Student: The target is a DUF4352 domain-containing protein from Chitinophaga: MKKLAFSVLAAVLFISACKKDDNDSTSDNSFTFNNTTVVTTYGYRFDWDTDGGQVLFADVNVTDTFEGKMSAFSISIDTLIDGQTYTLLSKDSVAFNKSKNFDDALGYYKADFIDGEINDTTSTPMRAPKSGTVTVKKSGDNYSIGYTIQFPTTTVTGKFNGKLALQN
The starting minibinder is: EERRFREVWRLYKEKFREYRRRNKNSPDVQPLFLLRFLVMLEVRYLRYEDREKDKDKDDDKDDDEVKRLRRRRRRLQRRFRRLLKRLQ

This is the structural model for those sequences.
Amino acid sequence: MKKLAFSVLAAVLFISACKKDDNDSTSDNSFTFNNTTVVTTYGYRFDWDTDGGQVLFADVNVTDTFEGKMSAFSISIDTLIDGQTYTLLSKDSVAFNKSKNFDDALGYYKADFIDGEINDTTSTPMRAPKSGTVTVKKSGDNYSIGYTIQFPTTTVTGKFNGKLALQN
Amino acid sequence: EERRFREVWRLYKEKFREYRRRNKNSPDVQPLFLLRFLVMLEVRYLRYEDREKDKDKDDDKDDDEVKRLRRRRRRLQRRFRRLLKRLQ
């Protein structure tokens, strides 16, 4: 079968060359930490009114019927201004400015998602970031978001390009 | 504290299931589930923090860390209220 021969050939070429070209096979929508890459196909945007905003990037469509392993990365960011680069600053700081700062990030890798909940005994959350940047470009509902966030345990670098419809 | 979060969280989960049953085909079910999912992430974060605190019984948290956790708890309470209002 031509599809099987193509797949076998691609695997052989990948093995022979991939130590030097791993980054070339990475999806556009992903985050990376500790040489691990998570493809985050699904993006969501949230507005908690005066309580701020969030974006969420996930490797599965987050629905109430899904069960299985889930990886996700969320950023607490109150505005998404086209062309802006945000830096991390706590909302407890008098210098916090929602037009220039984001205030938190949280990530999970291959956590068990059962009955609408993540099992916290099977995953180590990426939490309590020390520093980071988030860059935003947008046109209408289409966003291009890049992020680099330093957690105590690891640095996460990621990007998402696509629609982020407001979840209301 | 911890018992209170668990009890409130159980209530919101029950309210969502009830809402879904009554509104099975509503386009609002998916956004409401996603809001509930974000609340769940915060509940899990606070439970993780409580476990780490128990492991470091000789380590007193500094004032900045205590303030950060209090802010997260207050934020969670506000989000619970919004979610509950949306679920009627």

Tutor: All structures and binding outcomes here are computed, with no measured affinities behind them.

Student: What does Arg86→Ala do to the binder?

Tutor: It ranks lower. Arg86, in helix 3, hydrogen-bonds to the backbone of target Asn168, while alanine makes no lasting contact. Some contacts with target Glu117 and Ile118 also disappear, so the cost may extend beyond that bond.

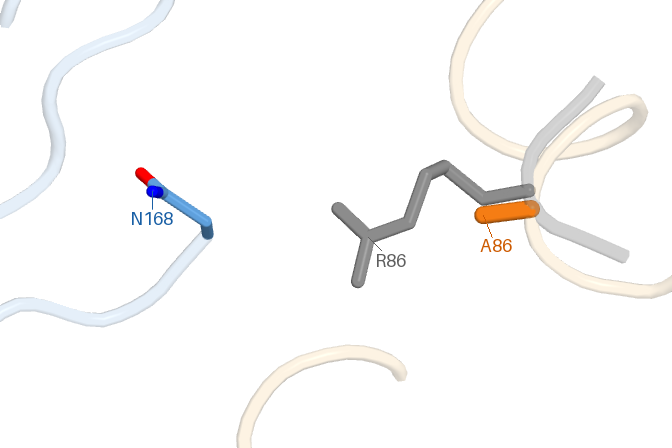
Arg86→Ala beside target Asn168, with the old side chain gray, the new one orange and target residues blue. These views use one predicted model apiece and draw its polar contacts as dashes; a bond that most other predictions lack is treated as absent in the text.

Student: And Tyr45→Arg, in helix 2?

Tutor: Computed binding goes down. Tyrosine lies against target Arg127. Arginine instead pairs with target Asp104, and the salt bridge from binder Glu49 to Arg127 is lost. The new charge pair apparently cannot replace those interactions.

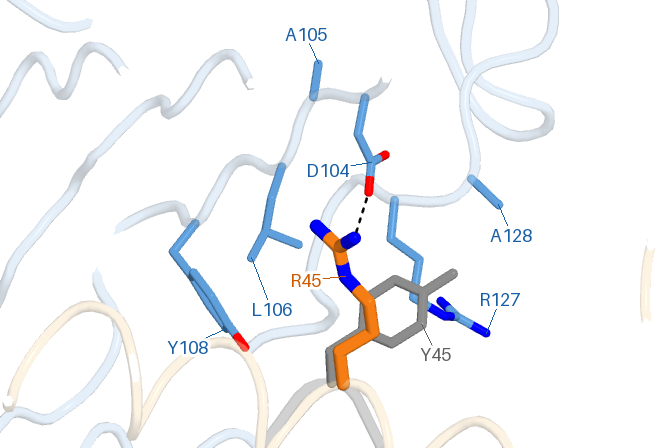
Tyr45→Arg with target Asp104, Leu106 and Arg127.

Student: What about Leu35→Ser?

Tutor: Predicted affinity is lower. Leucine rests on target Trp48, whereas serine only grazes it. A small polar side chain probably leaves that ring poorly covered.

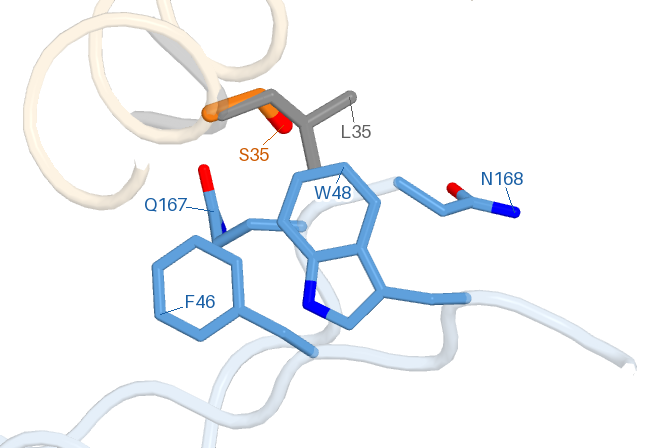
Leu35→Ser near target Phe46 and Trp48.

Student: How does Tyr48→Pro fare?

Tutor: It is predicted to impair binding. Binder Tyr48 covers target Pro125 and Arg127, and the variant cannot be placed reliably. Proline removes the ring and may also distort helix 2.

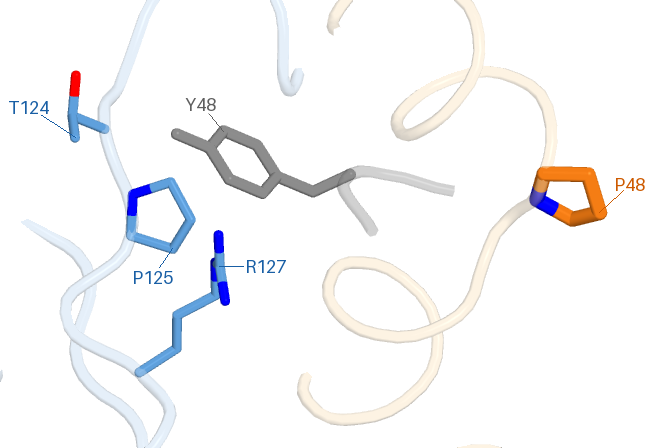
Tyr48→Pro, overlaid on the earlier design's pose, with target Thr124, Pro125 and Arg127.

Student: And Leu41→Lys?

Tutor: That ranks far lower, with no dependable binding pose. Leucine sits against target Tyr108 in largely nonpolar surroundings, where burying a charge is likely to be costly.

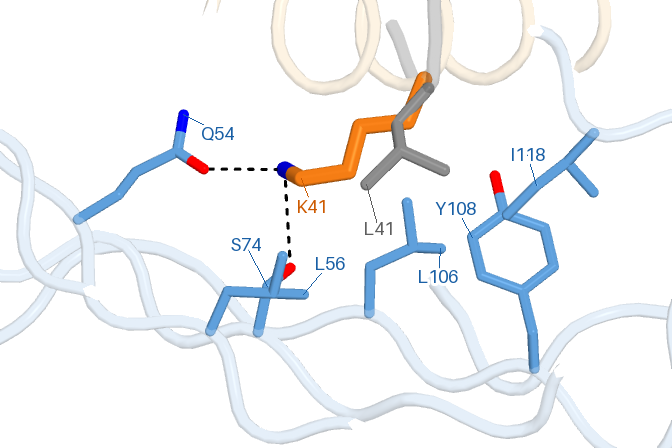
Leu41→Lys among target Leu56, Leu106, Tyr108 and Ile118.

Student: What happens with Arg44→Gly?

Tutor: Computed binding goes up, and this becomes the working design. Arginine makes a salt bridge to target Glu117, bonds to the backbone of Ile118 and leans on Asp120. Glycine hardly reaches the target, but binder Leu41 now touches Ile118 and gains a backbone hydrogen bond with target Tyr108. Removing the side chain may let helix 2 settle closer, outweighing the lost contacts.

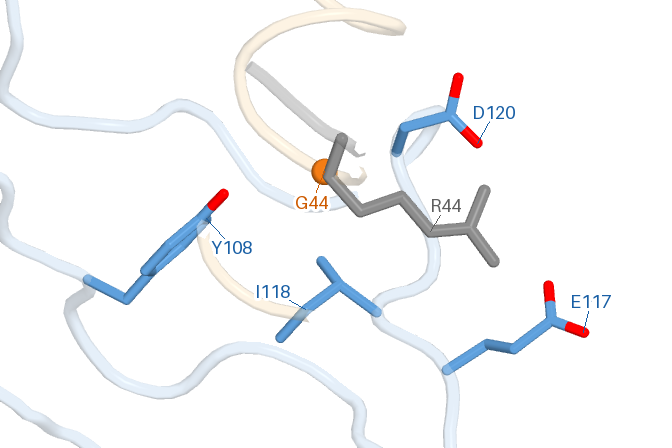
Arg44→Gly with target Tyr108, Glu117, Ile118 and Asp120.

Student: On that design, what does Leu41→Ser do?

Tutor: Predicted affinity is much lower. Serine keeps leucine's interactions with target Tyr108 but loses Ile118, and binder Tyr45 loses its own backbone bond with Tyr108. New salt bridges to target Asp115 do not seem to compensate for the missing nonpolar bulk.

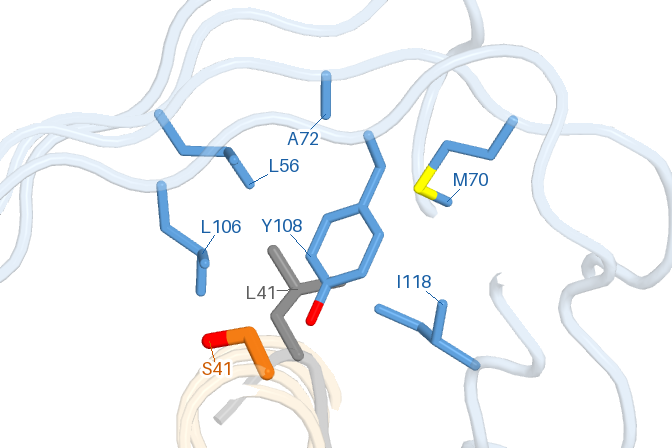
Leu41→Ser with target Leu106, Tyr108 and Ile118.

Student: And Glu42→Trp?

Tutor: It ranks far lower. Glutamate just brushes target Leu106, while tryptophan presses against Gln54, Asp104 and Leu106. The added contact does not explain the drop. Crowding is possible, and binder Arg75 also ends up near the like charge of target Lys91.

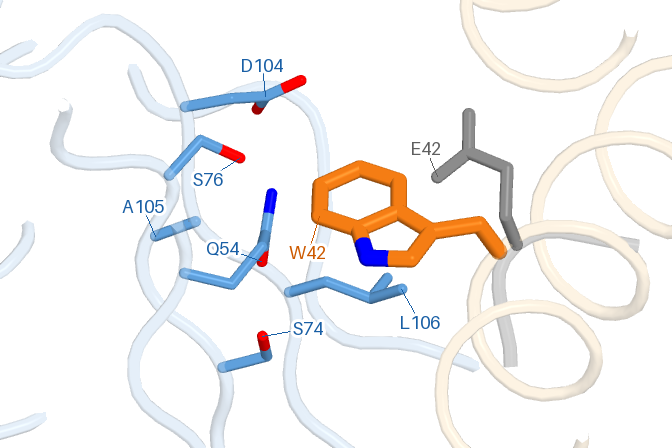
Glu42→Trp with target Gln54, Asp104 and Leu106.

Student: What about Arg72→Thr + Arg79→Glu?

Tutor: Computed binding falls sharply, and the pose becomes uncertain. In the working design, Arg72 pairs with target Asp104, while Arg79 lies on target Trp48 and bonds to the backbone of Asp51. Making helix 3 less positive beside these acidic residues plausibly hurts, though the substitutions cannot be judged separately.

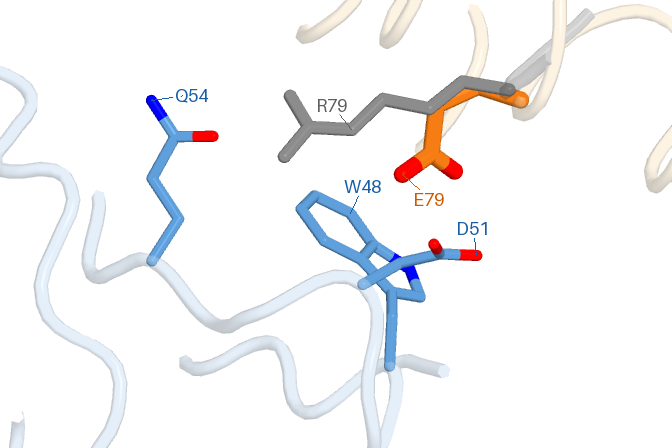
Arg79→Glu with target Trp48, Asp51 and Gln54.

Student: And Phe37→Val + Leu83→Trp?

Tutor: The pair ranks far lower, with no reliable pose. Phe37 fills a hydrophobic patch of target Leu56, Val62, Met70 and Phe113, and Leu83 touches target Trp48. Valine could leave a hollow, tryptophan could crowd its neighbors, or both.

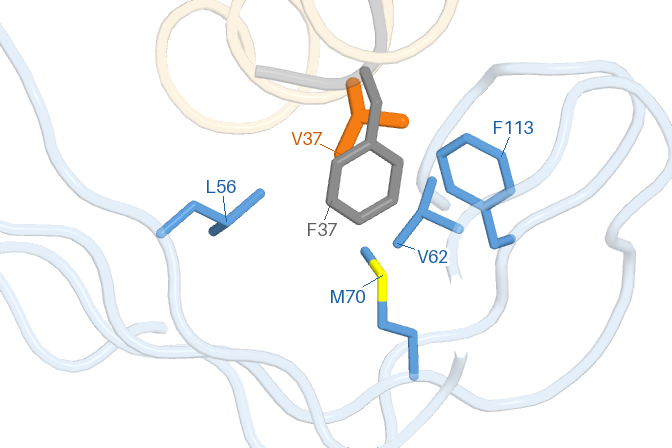
Phe37→Val with target Leu56, Val62, Met70 and Phe113.

Student: What does Phe16→Gln do, in helix 1?

Tutor: It is predicted to impair binding severely, and the variant has no trustworthy placement. Phe16 has no persistent target contact here, so the interface offers no explanation. Its ring may help hold the binder's helices together.

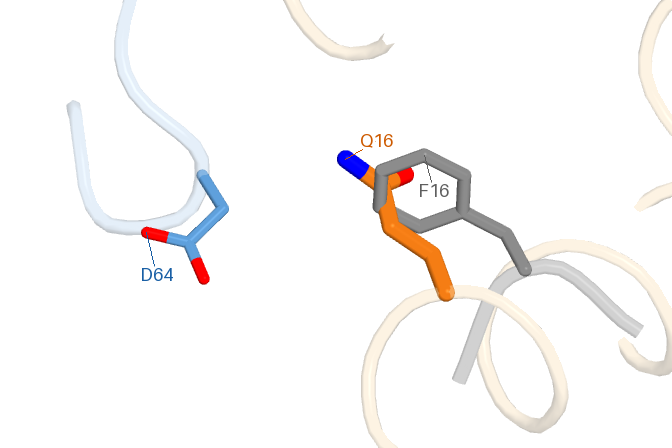
Phe16→Gln near target Asp64.

Student: How about Pro31→Lys + Leu41→Ala?

Tutor: Predicted affinity is far lower. Lysine lies against target Gln167 and Asn168, which proline only skims. Alanine keeps target Tyr108 but loses Ile118, and binder Tyr45 loses its backbone bond with Tyr108. The resemblance to Leu41→Ser casts suspicion on alanine, but lysine may contribute.

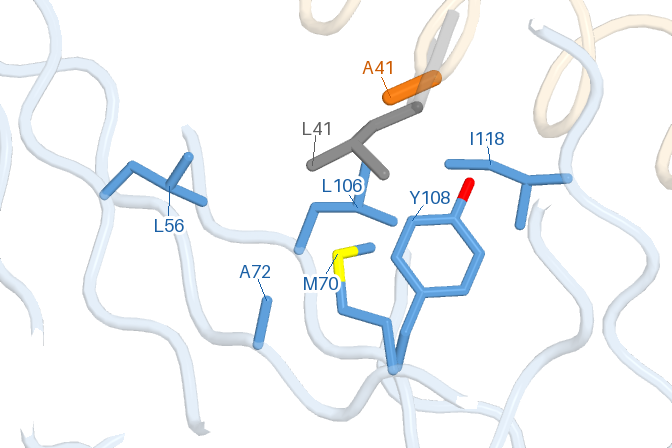
Leu41→Ala with target Leu106, Tyr108 and Ile118.

Student: And Gln30→Tyr + Tyr45→Ser?

Tutor: This variant ranks lower. Position 30 trades hydrogen bonds with the backbone of target Val62 and Asp64 for a bond to Asn61. Ser45 retains the contacts with target Leu106 and Tyr108 but loses Arg127. Either substitution could be responsible.

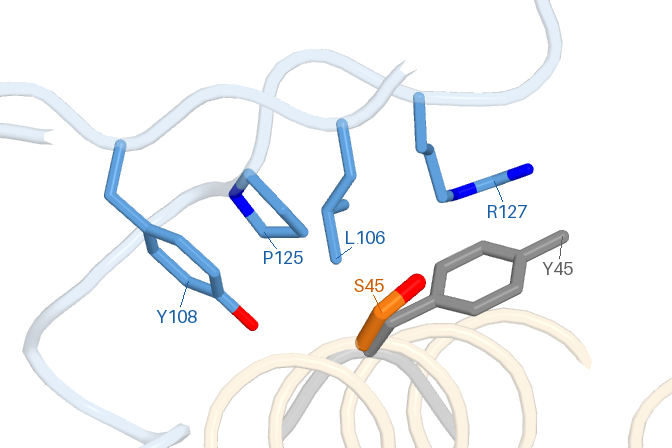
Tyr45→Ser with target Leu106, Tyr108 and Arg127.

Student: What happens with Gly44→Ile?

Tutor: Computed binding drops steeply. Isoleucine makes fuller contact than glycine with target Tyr108 and Ile118, but binder Tyr45 loses its backbone bond with Tyr108 and binder Arg47 leaves target Asp120. Since both arginine and isoleucine trail glycine, bulk here probably props the helix away.

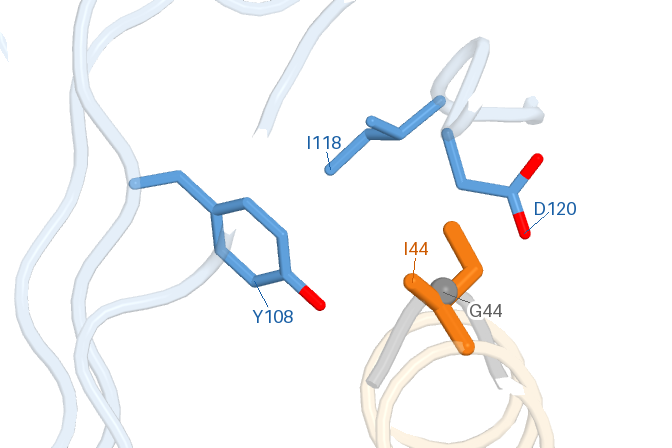
Gly44→Ile with target Tyr108, Ile118 and Asp120.

Student: And Tyr48→Ile?

Tutor: Predicted affinity is lower. Tyrosine now lies along target Thr124 and Pro125. Isoleucine keeps Pro125 and reaches Asp120 and Arg127, but gives up Thr124, and binder Arg47 comes off Asp120. A flat ring may suit this loop better than either a branched chain or proline.

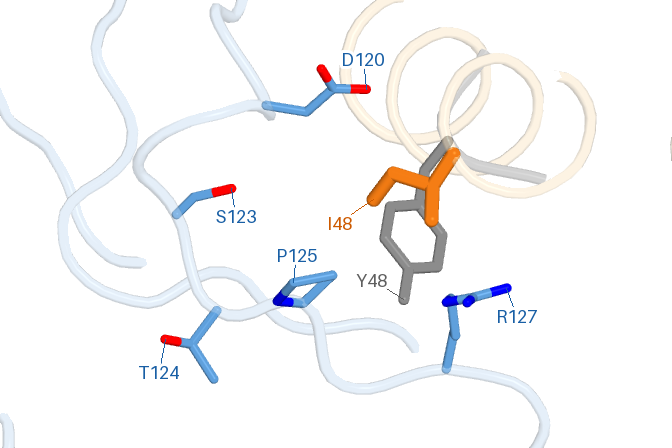
Tyr48→Ile with target Asp120, Thr124, Pro125 and Arg127.

Student: What about Glu49→Gln?

Tutor: It ranks much lower. Glutamate forms a salt bridge with target Arg127, which glutamine scarcely contacts. Their shapes are similar, so the negative charge is probably what matters.

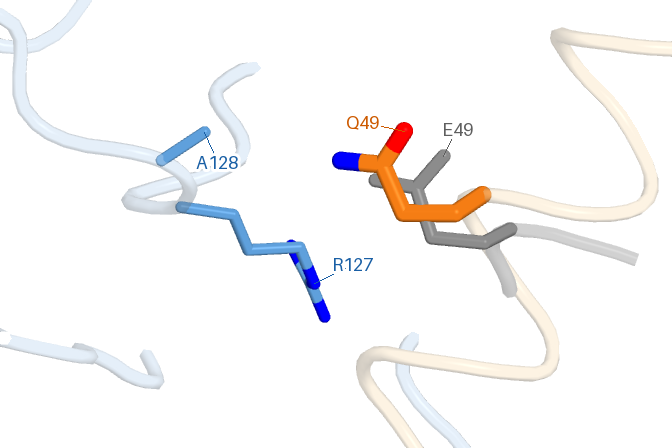
Glu49→Gln near target Arg127 and Ala128.

Student: And Arg79→Lys?

Tutor: This is predicted to improve binding, and it becomes the working design. Lysine keeps the positive charge and the contact with target Trp48, but bonds to Gln54 instead of the Asp51 backbone. Helix 1 also gains salt bridges, from Arg6 to target Glu117 and Lys13 to target Asp115, so the benefit may not be wholly local.

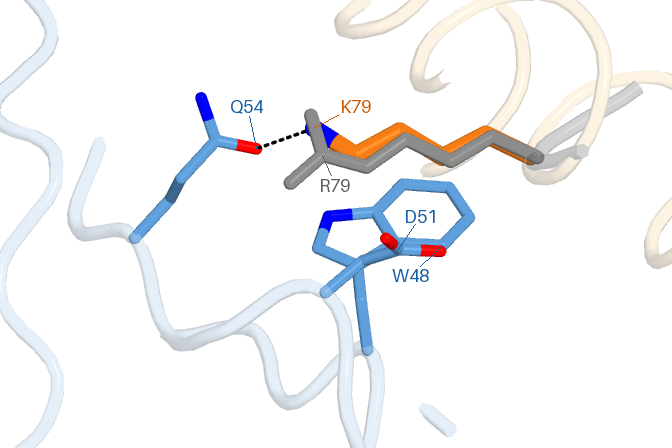
Arg79→Lys with target Trp48, Asp51 and Gln54.

Student: What does Pro31→Asn + Leu35→Met do?

Tutor: It ranks higher, and both substitutions join the working design. Where proline simply touches target Gln167, asparagine hydrogen-bonds to it. Methionine keeps leucine's contacts with target Phe46 and Trp48 and extends to Gln167 and Asn168. Together they seem to hold the target's C-terminal end better, though neither can be credited alone.

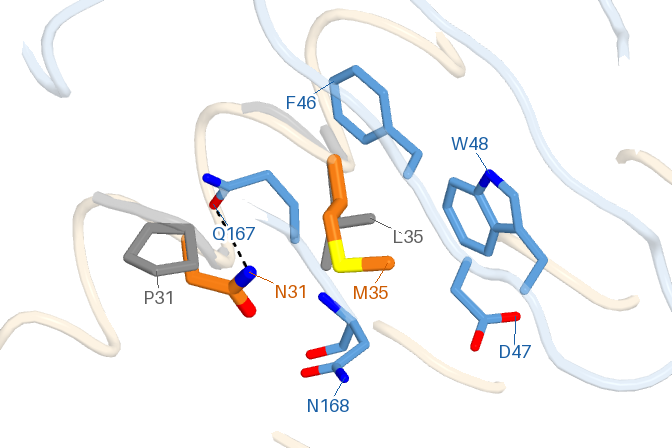
Pro31→Asn + Leu35→Met with target Phe46, Trp48, Gln167 and Asn168.

Student: Which design comes out best overall?

Tutor: The one carrying Pro31→Asn + Leu35→Met + Arg44→Gly + Arg79→Lys. It ranks far higher than the start, with a confidently predicted interface.

Its sequence is: EERRFREVWRLYKEKFREYRRRNKNSPDVQNLFLMRFLVMLEVGYLRYEDREKDKDKDDDKDDDEVKRLRRRRRRLQRKFRRLLKRLQ

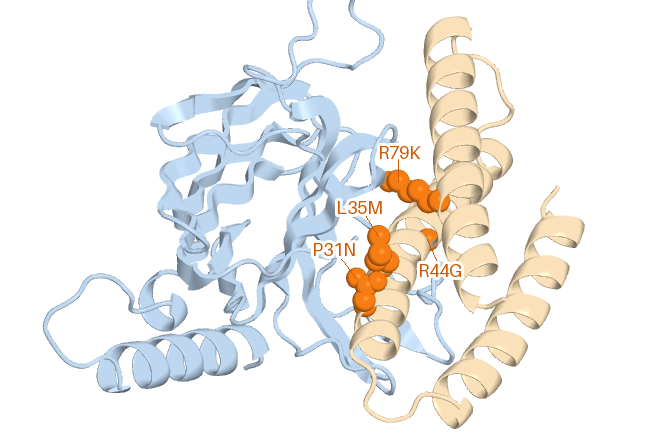
The final complex, with the target pale blue, the binder pale orange and side chains that differ from the start as orange spheres.

Student: So what does this target want from a binder?

Tutor: The predictions favor a nonpolar face on helix 2 that lies close to the target's strands. That means leucine at binder position 41 against target Tyr108 and Ile118, with glycine at 44 apparently allowing a close approach. Position 35 suits a sizeable nonpolar side chain over target Phe46 and Trp48. Phe37 occupies the neighboring hydrophobic patch, though its contribution is not isolated.

Around that core, they favor tyrosines at binder positions 45 and 48 and glutamate at 49, along the target loop from Thr124 to Arg127. At the other end, Gln30 and Asn31 supply hydrogen bonds. Helix 3 seems best kept positive toward the target's acidic residues, with lysine at 79 and arginine at 86 reaching the C-terminal backbone.

They disfavor small or charged residues at 41, bulk at 44, tryptophan at 42, proline at 48, a neutral amide at 49 and glutamine in place of Phe16. Added contacts alone are a poor guide, since a larger side chain can touch more of the target while predicted binding falls.